The binder, a nanobody, covers a surface of a UTRA domain-containing protein from Micrococcales that is made up of several strands, nearby loops and the edge of a helix. Structures and changes in binding alike come from computation, not measurement.

Target sequence: MVRRENWYFADDEPMQQGVTYIPSEVAEGTPLADSADMGKGSLYARFADRGYVIASIREEVSARMPGPDEARRLHIPDGIPVLEVLHTGIDTAGRPFEVTRFVMRADYNAVQYTMPINEEGAK

Starting binder: QVQLVESGGGLVQAGGSLRLSCAASGFLRDAFVTAWYRQAPGKEREWVAAIIGRSGETKYADSVKGRFTISRDNAKNTVYLQMNSLKPEDTAVYYCYVIGYGEYWGQGTQVTVSA

Modelled complex:
């Protein structure tokens, strides 16, 4: 398993932490096993080379109170919750194969979606 | 440290049913992905089913859709695989798998389906 930890800061304050988990079977024998920074597009290309063609990305957003270690590492004041995002890459067979968990201070972050409206028949 | 212990395997006649259990121990406090894989003798390990996140959305391999059901009991920290209408080709060692809070494999439980 490849585990990658990323931190995001605003004005030297930690705002979120992301942890990506890549199954050993998917990562073994690739640059991913060496923890090289591949960028997002390159990551999905490496998955495709191994037969893991991404069909969808699933994100689950929830709120919870931080654990003690999270509050310390993210400098979260008492009473401030976190947003947790579970990001799952799903292949064409429906198998989840890439998982990222984001933990974000809720007082510094928002999750935003823009969903284009496709007009059927507007060809 | 997370440990996964499978149970419920055994010998069953074709057309029968079994329920596999995967009991987790350790600190599982966050959303994650739990799946079942299986490996028949001389074959590659293959994905069977998954239950994803706090919402518990389920996914299935085509070969088991309509016959197998994955479910979860959060109070017991246990995931189940209900296997109905079993076929000899379902014979394999079944493994519990967790990812999104580390990566963990169970030890496996044998399922044997006889004609």
């Amino acid at each position: 398993m490849v585990r990658r930890e990323n931190w995001y800061f605003a004005d030297d304050e930690p705002m979120q932490q992301g942890v990506t988990y890549i199954p050993s079977e998917v990562a073994e024998g690739t640059p991913l096993a060496d923890s090289a920074d591949m960028g997002k597009g390159s990551l999905y290309a490496r998955f495709a080379d191994r037969g893991y063609v991404i069909a969808s990305i699933r994100e689950e957003v929830s709120a919870r109170m931080p654990g003690p270690d999270e509050a310390r590492r993210l400098h979260i004041p008492d009473g401030i919750p976190v947003l947790e995002v579970l990001h799952t890459g799903i292949d064409t067979a429906g198998r989840p194969f890439e998982v990222t968990r984001f933990v974000m201070r809720a007082d510094y972050n928002a999750v935003q979606y823009t969903m284009p409206i496709n007009e059927e028949g507007a060809k | 440290q997370v440990q996964l212990v499978e149970s419920g395997g055994g010998l069953v006649q074709a057309g029968g049913s079994l329920r596999l259990s995967c009991a987790a121990s350790g600190f599982l406090r966050d959303a994650f992905v739990t799946a079942w894989y299986r490996q028949a003798p001389g074959k590659e390990r293959e994905w069977v089913a998954a239950i994803i996140g706090r919402s518990g959305e389920t996914k299935y391999a085509d070969s088991v859709k309509g016959r197998f059901t994955i479910s979860r009991d959060n109070a017991k920290n246990t995931v189940y695989l209900q296997m109905n209408s079993l076929k000899p080709e379902d014979t394999a060692v079944y493994y519990c798998y967790v990812i999104g809070y580390g990566e963990y494999w169970g030890q496996g439980t044998q399922v044997t389906v006889s004609a």

Numbering runs sequentially along each chain, not by an antibody scheme. Initially, the binder's CDR2 lies against target R58, E60 and E84, CDR1 and framework W47 reach the patch around target L86 and P96, and CDR3 meets target M1, Y21, P23, S24 and R101. Edits are always to the binder, and each mutant is compared with the parent sequence, the best design so far.

The first mutant is E57->R/Y97->F. E57 in CDR2 forms a salt bridge with target R58, while Y97 in CDR3 only grazes target P23. The predicted consequence is greatly weakened binding. No reliable bound structure emerges. Placing arginine beside target R58 plausibly turns attraction into repulsion, but the loss of the tyrosine hydroxyl may also contribute.

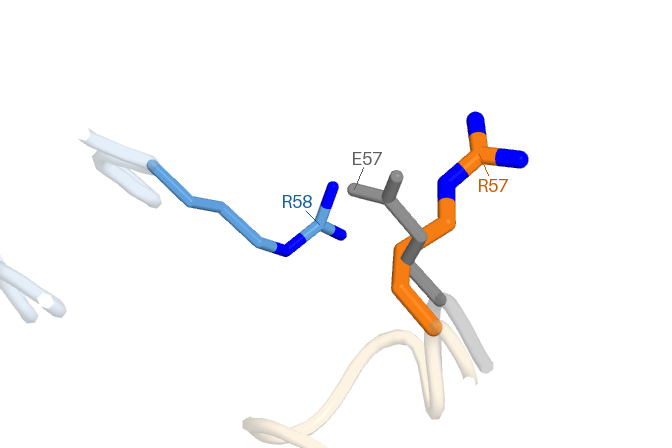
E57->R beside target R58, with the old side chain gray, the new one orange and target residues blue. These views use one predicted model apiece and draw its polar contacts as dashes; the text follows the consensus of the predictions, so the two can differ.

S55->T alters a CDR2 serine that hydrogen-bonds to target R58 and E60. Predicted binding stays put, and the parent sequence is kept. Threonine retains those bonds and rests against target E60, while binder R54 gains a hydrogen bond to target S62. The conserved hydroxyl probably makes this a near-equivalent exchange.

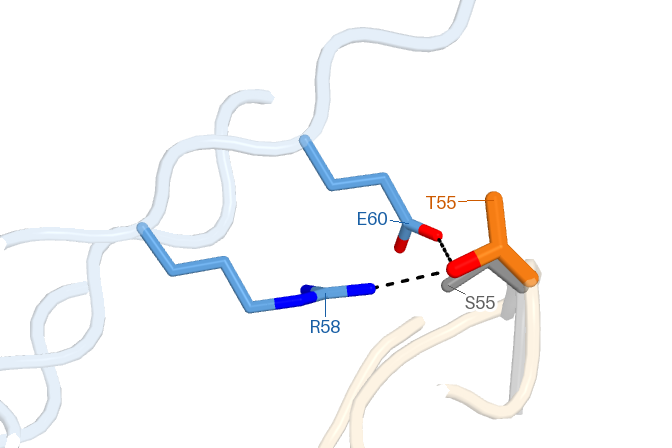
S55->T with target R58 and E60.

In V33->I/Y101->E, the CDR1 valine sits against target P96, and the CDR3 tyrosine makes scant contact with target Y21 and R101. This variant is predicted to bind more tightly and becomes the parent sequence. I33 extends to target V99, and E101 forms a salt bridge with target R101 and a hydrogen bond to target Y21. Binder F32 settles against target Y21, L86 and V99, although I99 loses target Y21 and G100 loses its backbone bond to target R101. Fuller nonpolar packing and charge pairing are both plausible causes.

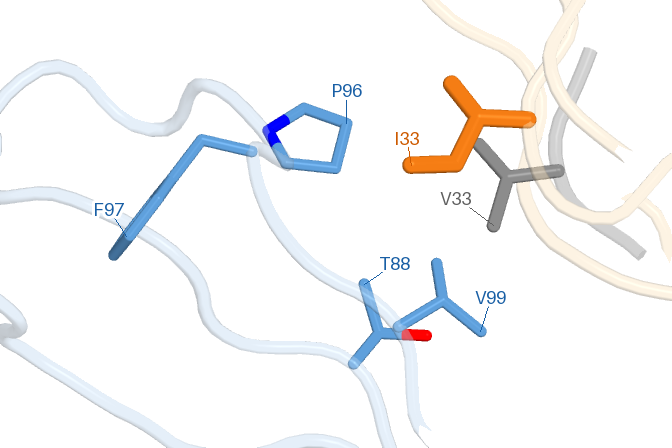
V33->I with target T88, P96, F97 and V99.

I99->R/G102->A changes CDR3, where I99 lies against target M1 and P23 and G102 skims target M1. The computed result is weaker binding. R99 keeps the packing and hydrogen-bonds to the backbone of target Y21 and F97, while A102 remains peripheral. Binder E103, however, loses its hydrogen bonds to target M1 and S24, suggesting that one or both edits disturb the loop.

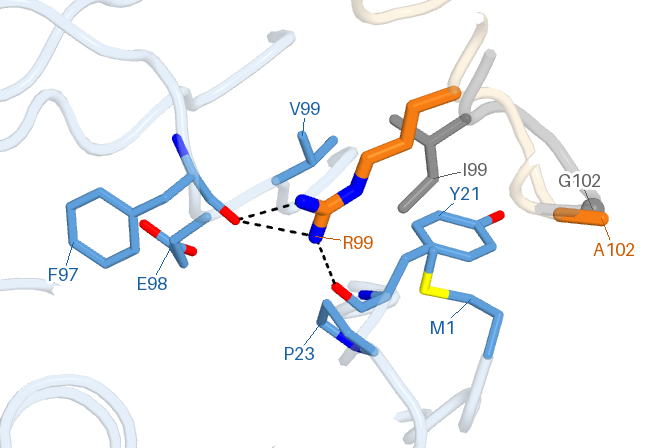
I99->R/G102->A with target M1, Y21, P23 and F97.

G53->S/I99->N/G100->R replaces the same isoleucine and two glycines, G53 at the fringe of target R58, E60 and L86, and G100 at the fringe of target M1 and Y21. Predicted binding drops sharply. The complex cannot be modelled with confidence. Asparagine may suit the nonpolar contact poorly, or the glycines may allow loop shapes that larger residues cannot adopt.

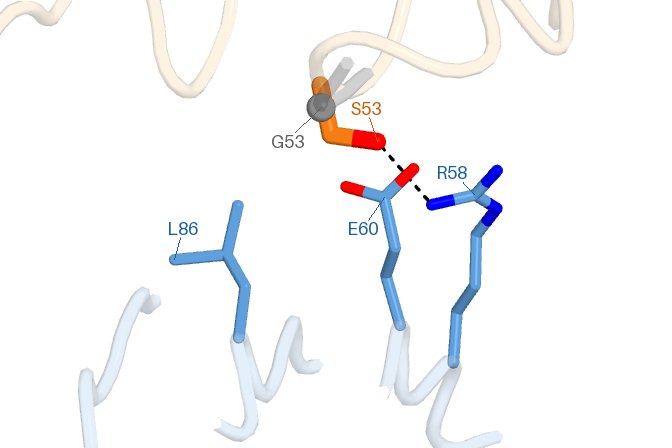
G53->S with target R58, E60 and L86.

R54->L/K59->H/E103->Q spans two loops. R54 forms a salt bridge with target E84 and a backbone bond to target E60, K59 lies just within reach of target G94, and E103 hydrogen-bonds to target M1 and S24. The mutant is expected to bind less tightly than the parent sequence. L54 loses the salt bridge, Q103 loses the bond to target M1, and binder I52 loses its backbone bond to target R58. These losses appear to outweigh new contacts from H59 to target G94 and P96, though no single edit can be blamed.

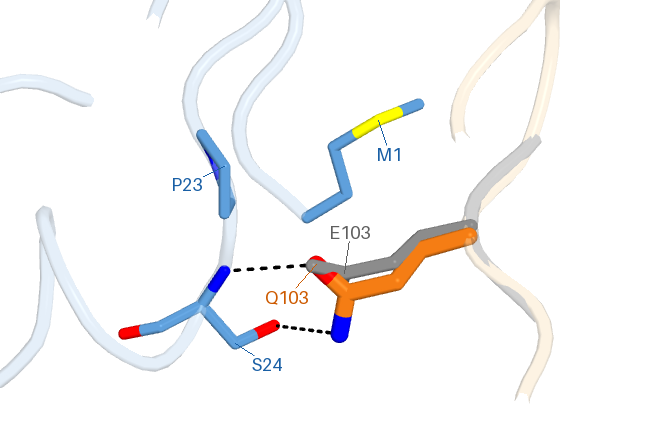
E103->Q with target M1, P23 and S24.

S55->K removes the hydroxyl from the serine that bonds to target R58 and E60. Binding is preserved in the prediction, and the edit is not adopted. Lysine gives up the side-chain hydrogen bonds but keeps the backbone bond to target E60 and lies along that residue. The hydroxyl thus seems dispensable.

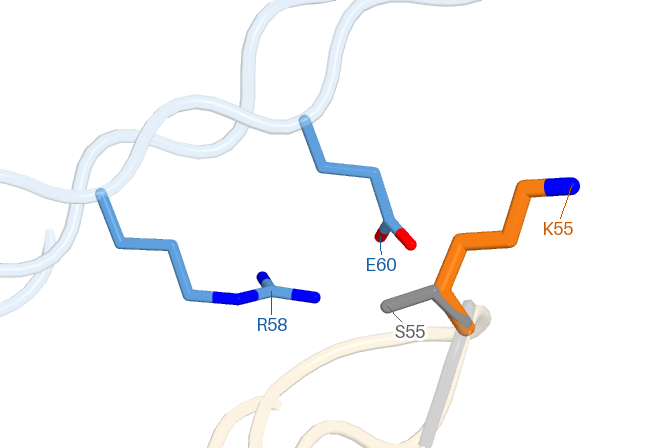
S55->K with target R58 and E60.

I99->L moves the branch point of the side chain that meets target M1 and P23. Predicted binding goes up, and this mutant becomes the parent sequence. Leucine touches the same target residues, so the contacts do not explain the gain. Its shape may simply fit better.

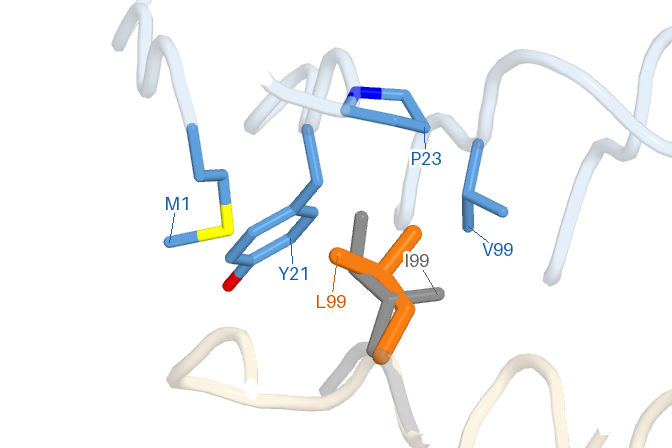
I99->L with target M1, Y21, P23 and V99.

I52->Q/R54->A/S55->H falls within CDR2. I52 nestles against target R58, T88, I90 and P96 and makes a backbone bond to target R58. R54 now makes only its backbone bond to target E60, and S55 bonds to target R58 and E60. The variant is computed to bind less tightly. A54 keeps its bond, but Q52 loses its own along with target T88 and I90, H55 is nearly out of contact, and binder E57 loses its salt bridge. Together the edits probably loosen the loop from the target strand.

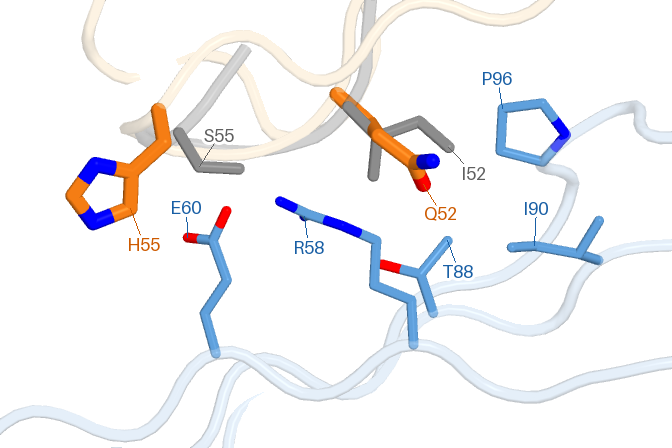
I52->Q/S55->H with target R58, E60, T88, I90 and P96.

S55->K is next applied to the parent sequence carrying L99, where the serine still bonds to target R58 and E60. The modelled effect on binding is negligible, and serine stays. Lysine again keeps the backbone bond and leans on target E60, perhaps offsetting the lost hydroxyl.

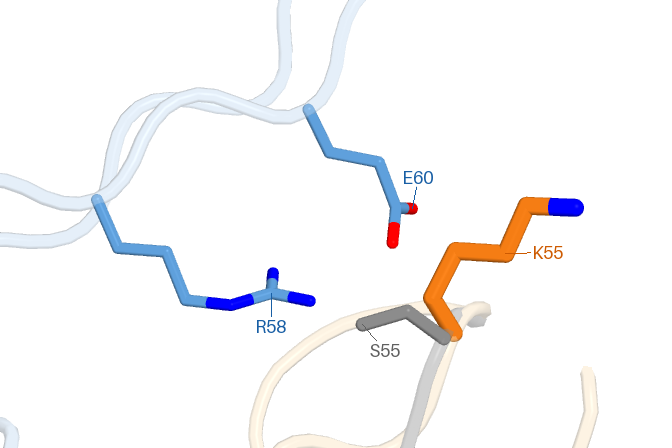
S55->K beside target R58 and E60.

S55->K/E101->Y pairs that edit with a reversion of the glutamate that engages target Y21 and R101. Predicted binding holds level, so the parent sequence stands. K55 behaves as before, and Y101 lies against both target residues, with a hydrogen bond to target R101 replacing the salt bridge. A negative charge therefore seems unnecessary here, which hints that I33 mattered in the earlier gain.

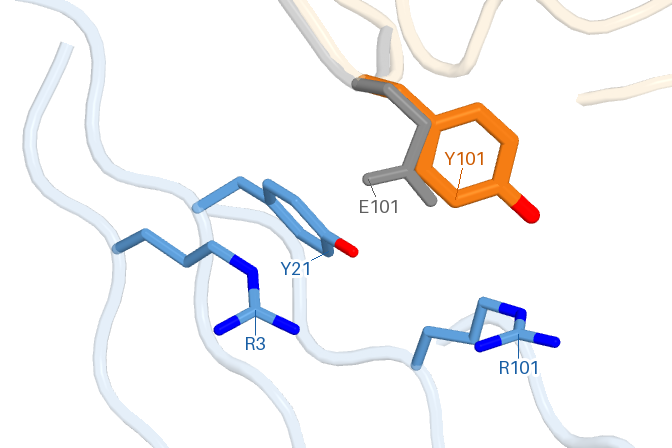
E101->Y with target R3, Y21 and R101.

I52->V/R54->Y/S55->K shortens the isoleucine that spans target R58, T88, I90 and P96, and replaces the arginine and serine whose backbones bond to target E60. This mutant is predicted to bind more tightly, and all three edits carry forward. V52 loses only target I90, and K55 again lies along target E60. Y54 keeps the backbone bond, covers target E60, E84 and L86, and hydrogen-bonds to target E84. Since S55->K alone has little effect, the gain probably comes from position 52 or 54, with tyrosine supplying the most visible new contacts.

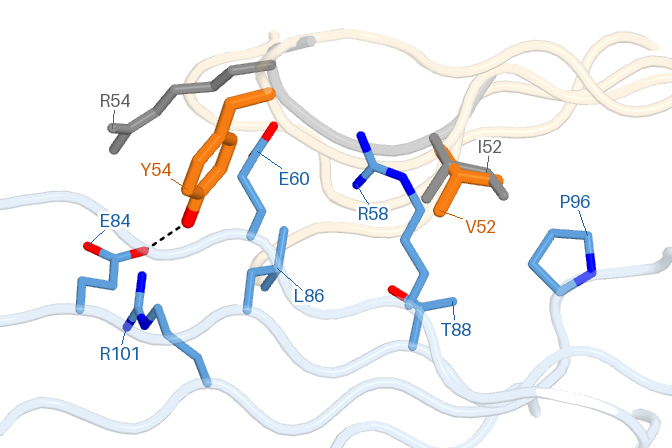
I52->V/R54->Y with target R58, E60, E84, L86, T88 and P96.

V52->G removes the side chain resting on target R58, T88 and P96. The expected consequence is weakened binding. Glycine makes only marginal contact with target R58 and loses the backbone bond, while binder W47 leaves target P96 and K55 no longer lies along target E60. Binder D30 pairs with target R101 and K59 reaches target P96, but these apparently cannot make up for the vacated space.

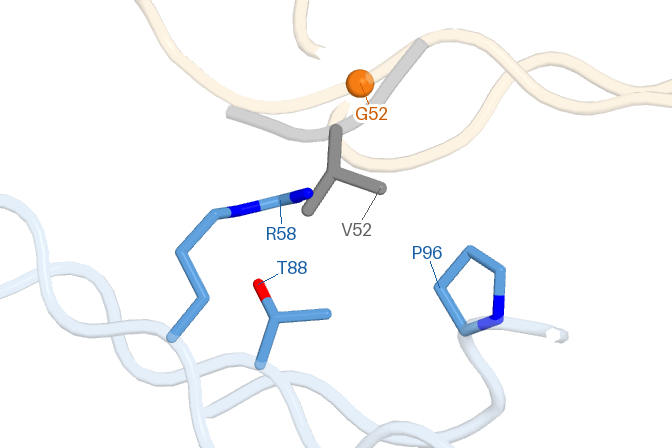
V52->G with target R58, T88 and P96.

V52->L/G53->E enlarges that valine and the adjacent glycine, which lightly borders target R58, E60 and L86. Predicted binding falls steeply. L52 loses target T88 and the backbone bond to target R58, E53 adds no real contact, and binder Y54 no longer lies against target E84. D30 and K59 gain the same contacts as in the previous mutant. Leucine may fit poorly, or glutamate may distort the turn and bring negative charge near target E60.

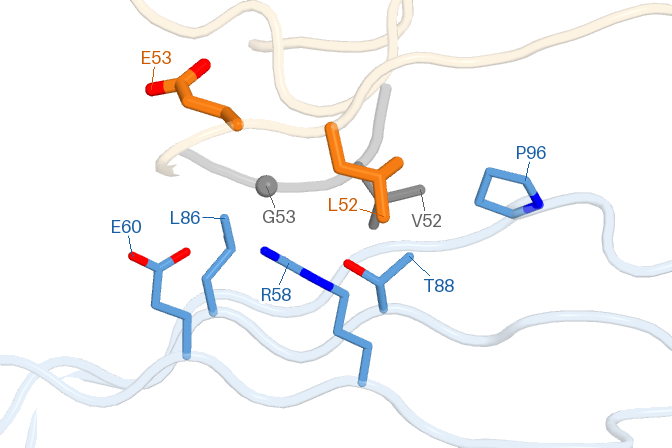
V52->L/G53->E with target R58, E60, L86, T88 and P96.

F32->Y/G102->D alters the CDR1 ring seated against target Y21, L86, V99 and R101, and the glycine at the margin of target M1. The variant is modelled to bind about as tightly as the parent sequence and is set aside. Y32 keeps the same partners and D102 stays peripheral, suggesting that the added polar groups are tolerated but contribute little.

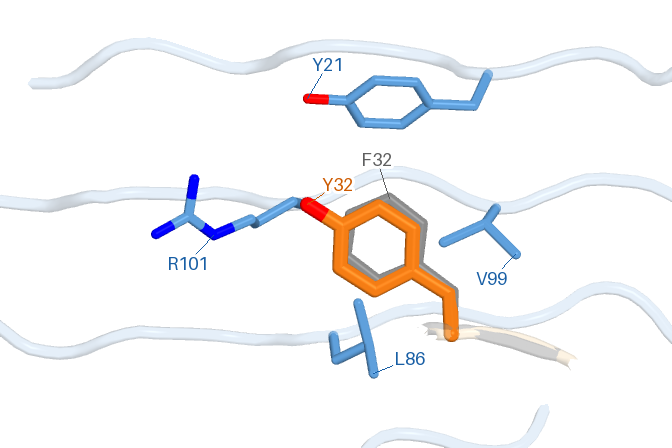
F32->Y with target Y21, L86, V99 and R101.

Y54->D replaces the ring that covers target E60, E84 and L86. The predicted result is weaker binding. Aspartate keeps the backbone bond but loses the packing and the hydrogen bond to target E84, and it places a negative charge near target E60. Lost contact and repulsion probably both contribute.

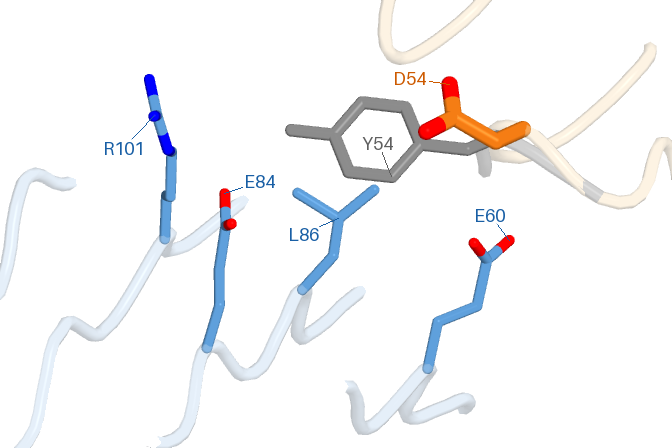
Y54->D with target E60, E84, L86 and R101.

Y97->G removes the CDR3 tyrosine that only brushes target P23. Computed binding goes down sharply. No dependable bound arrangement is found, which so slight a contact does not explain. The tyrosine may support the nanobody's own structure at the base of CDR3, and its replacement may also have mattered in E57->R/Y97->F.

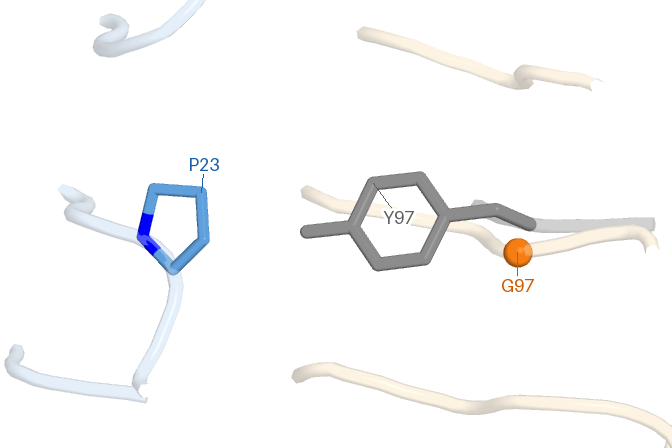
Y97->G with target P23.

The best design overall carries V33->I/I52->V/R54->Y/S55->K/I99->L/Y101->E. It is predicted to bind far better than the starting binder, with a confidently modelled interface in which E101 also forms a salt bridge with target R3.

Final binder: QVQLVESGGGLVQAGGSLRLSCAASGFLRDAFITAWYRQAPGKEREWVAAIVGYKGETKYADSVKGRFTISRDNAKNTVYLQMNSLKPEDTAVYYCYVLGEGEYWGQGTQVTVSA

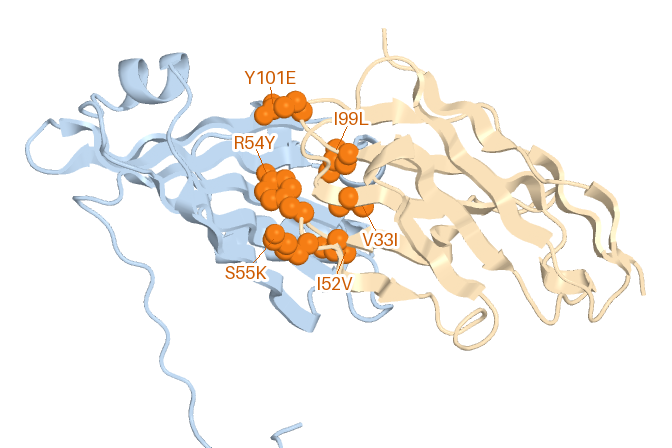
The final complex, with the target pale blue, the binder pale orange and side chains that differ from the start as orange spheres.

The predictions favor a binder that combines nonpolar packing with backbone hydrogen bonds from CDR2 to target R58 and E60. The patch around target Y21, L86, T88, P96 and V99 suits an aromatic ring at binder position 32, isoleucine at 33 and a β-branched nonpolar residue at 52, alongside framework W47. Tyrosine at 54 suits target E60, E84 and L86, and glutamate at 57 complements target R58. In CDR3, leucine at 99 is preferred against target M1 and P23, E103 bonds to target M1 and S24, and either glutamate or tyrosine at 101 serves target Y21 and R101. Position 55 accepts serine, threonine or lysine.

The predictions disfavor glycine at binder position 52 or 97 and aspartate at 54. Arginine at 57, polar residues at 52 or 99, leucine at 52 and replacements of G53 or G100 also warrant caution, although that evidence comes only from mutants with several edits.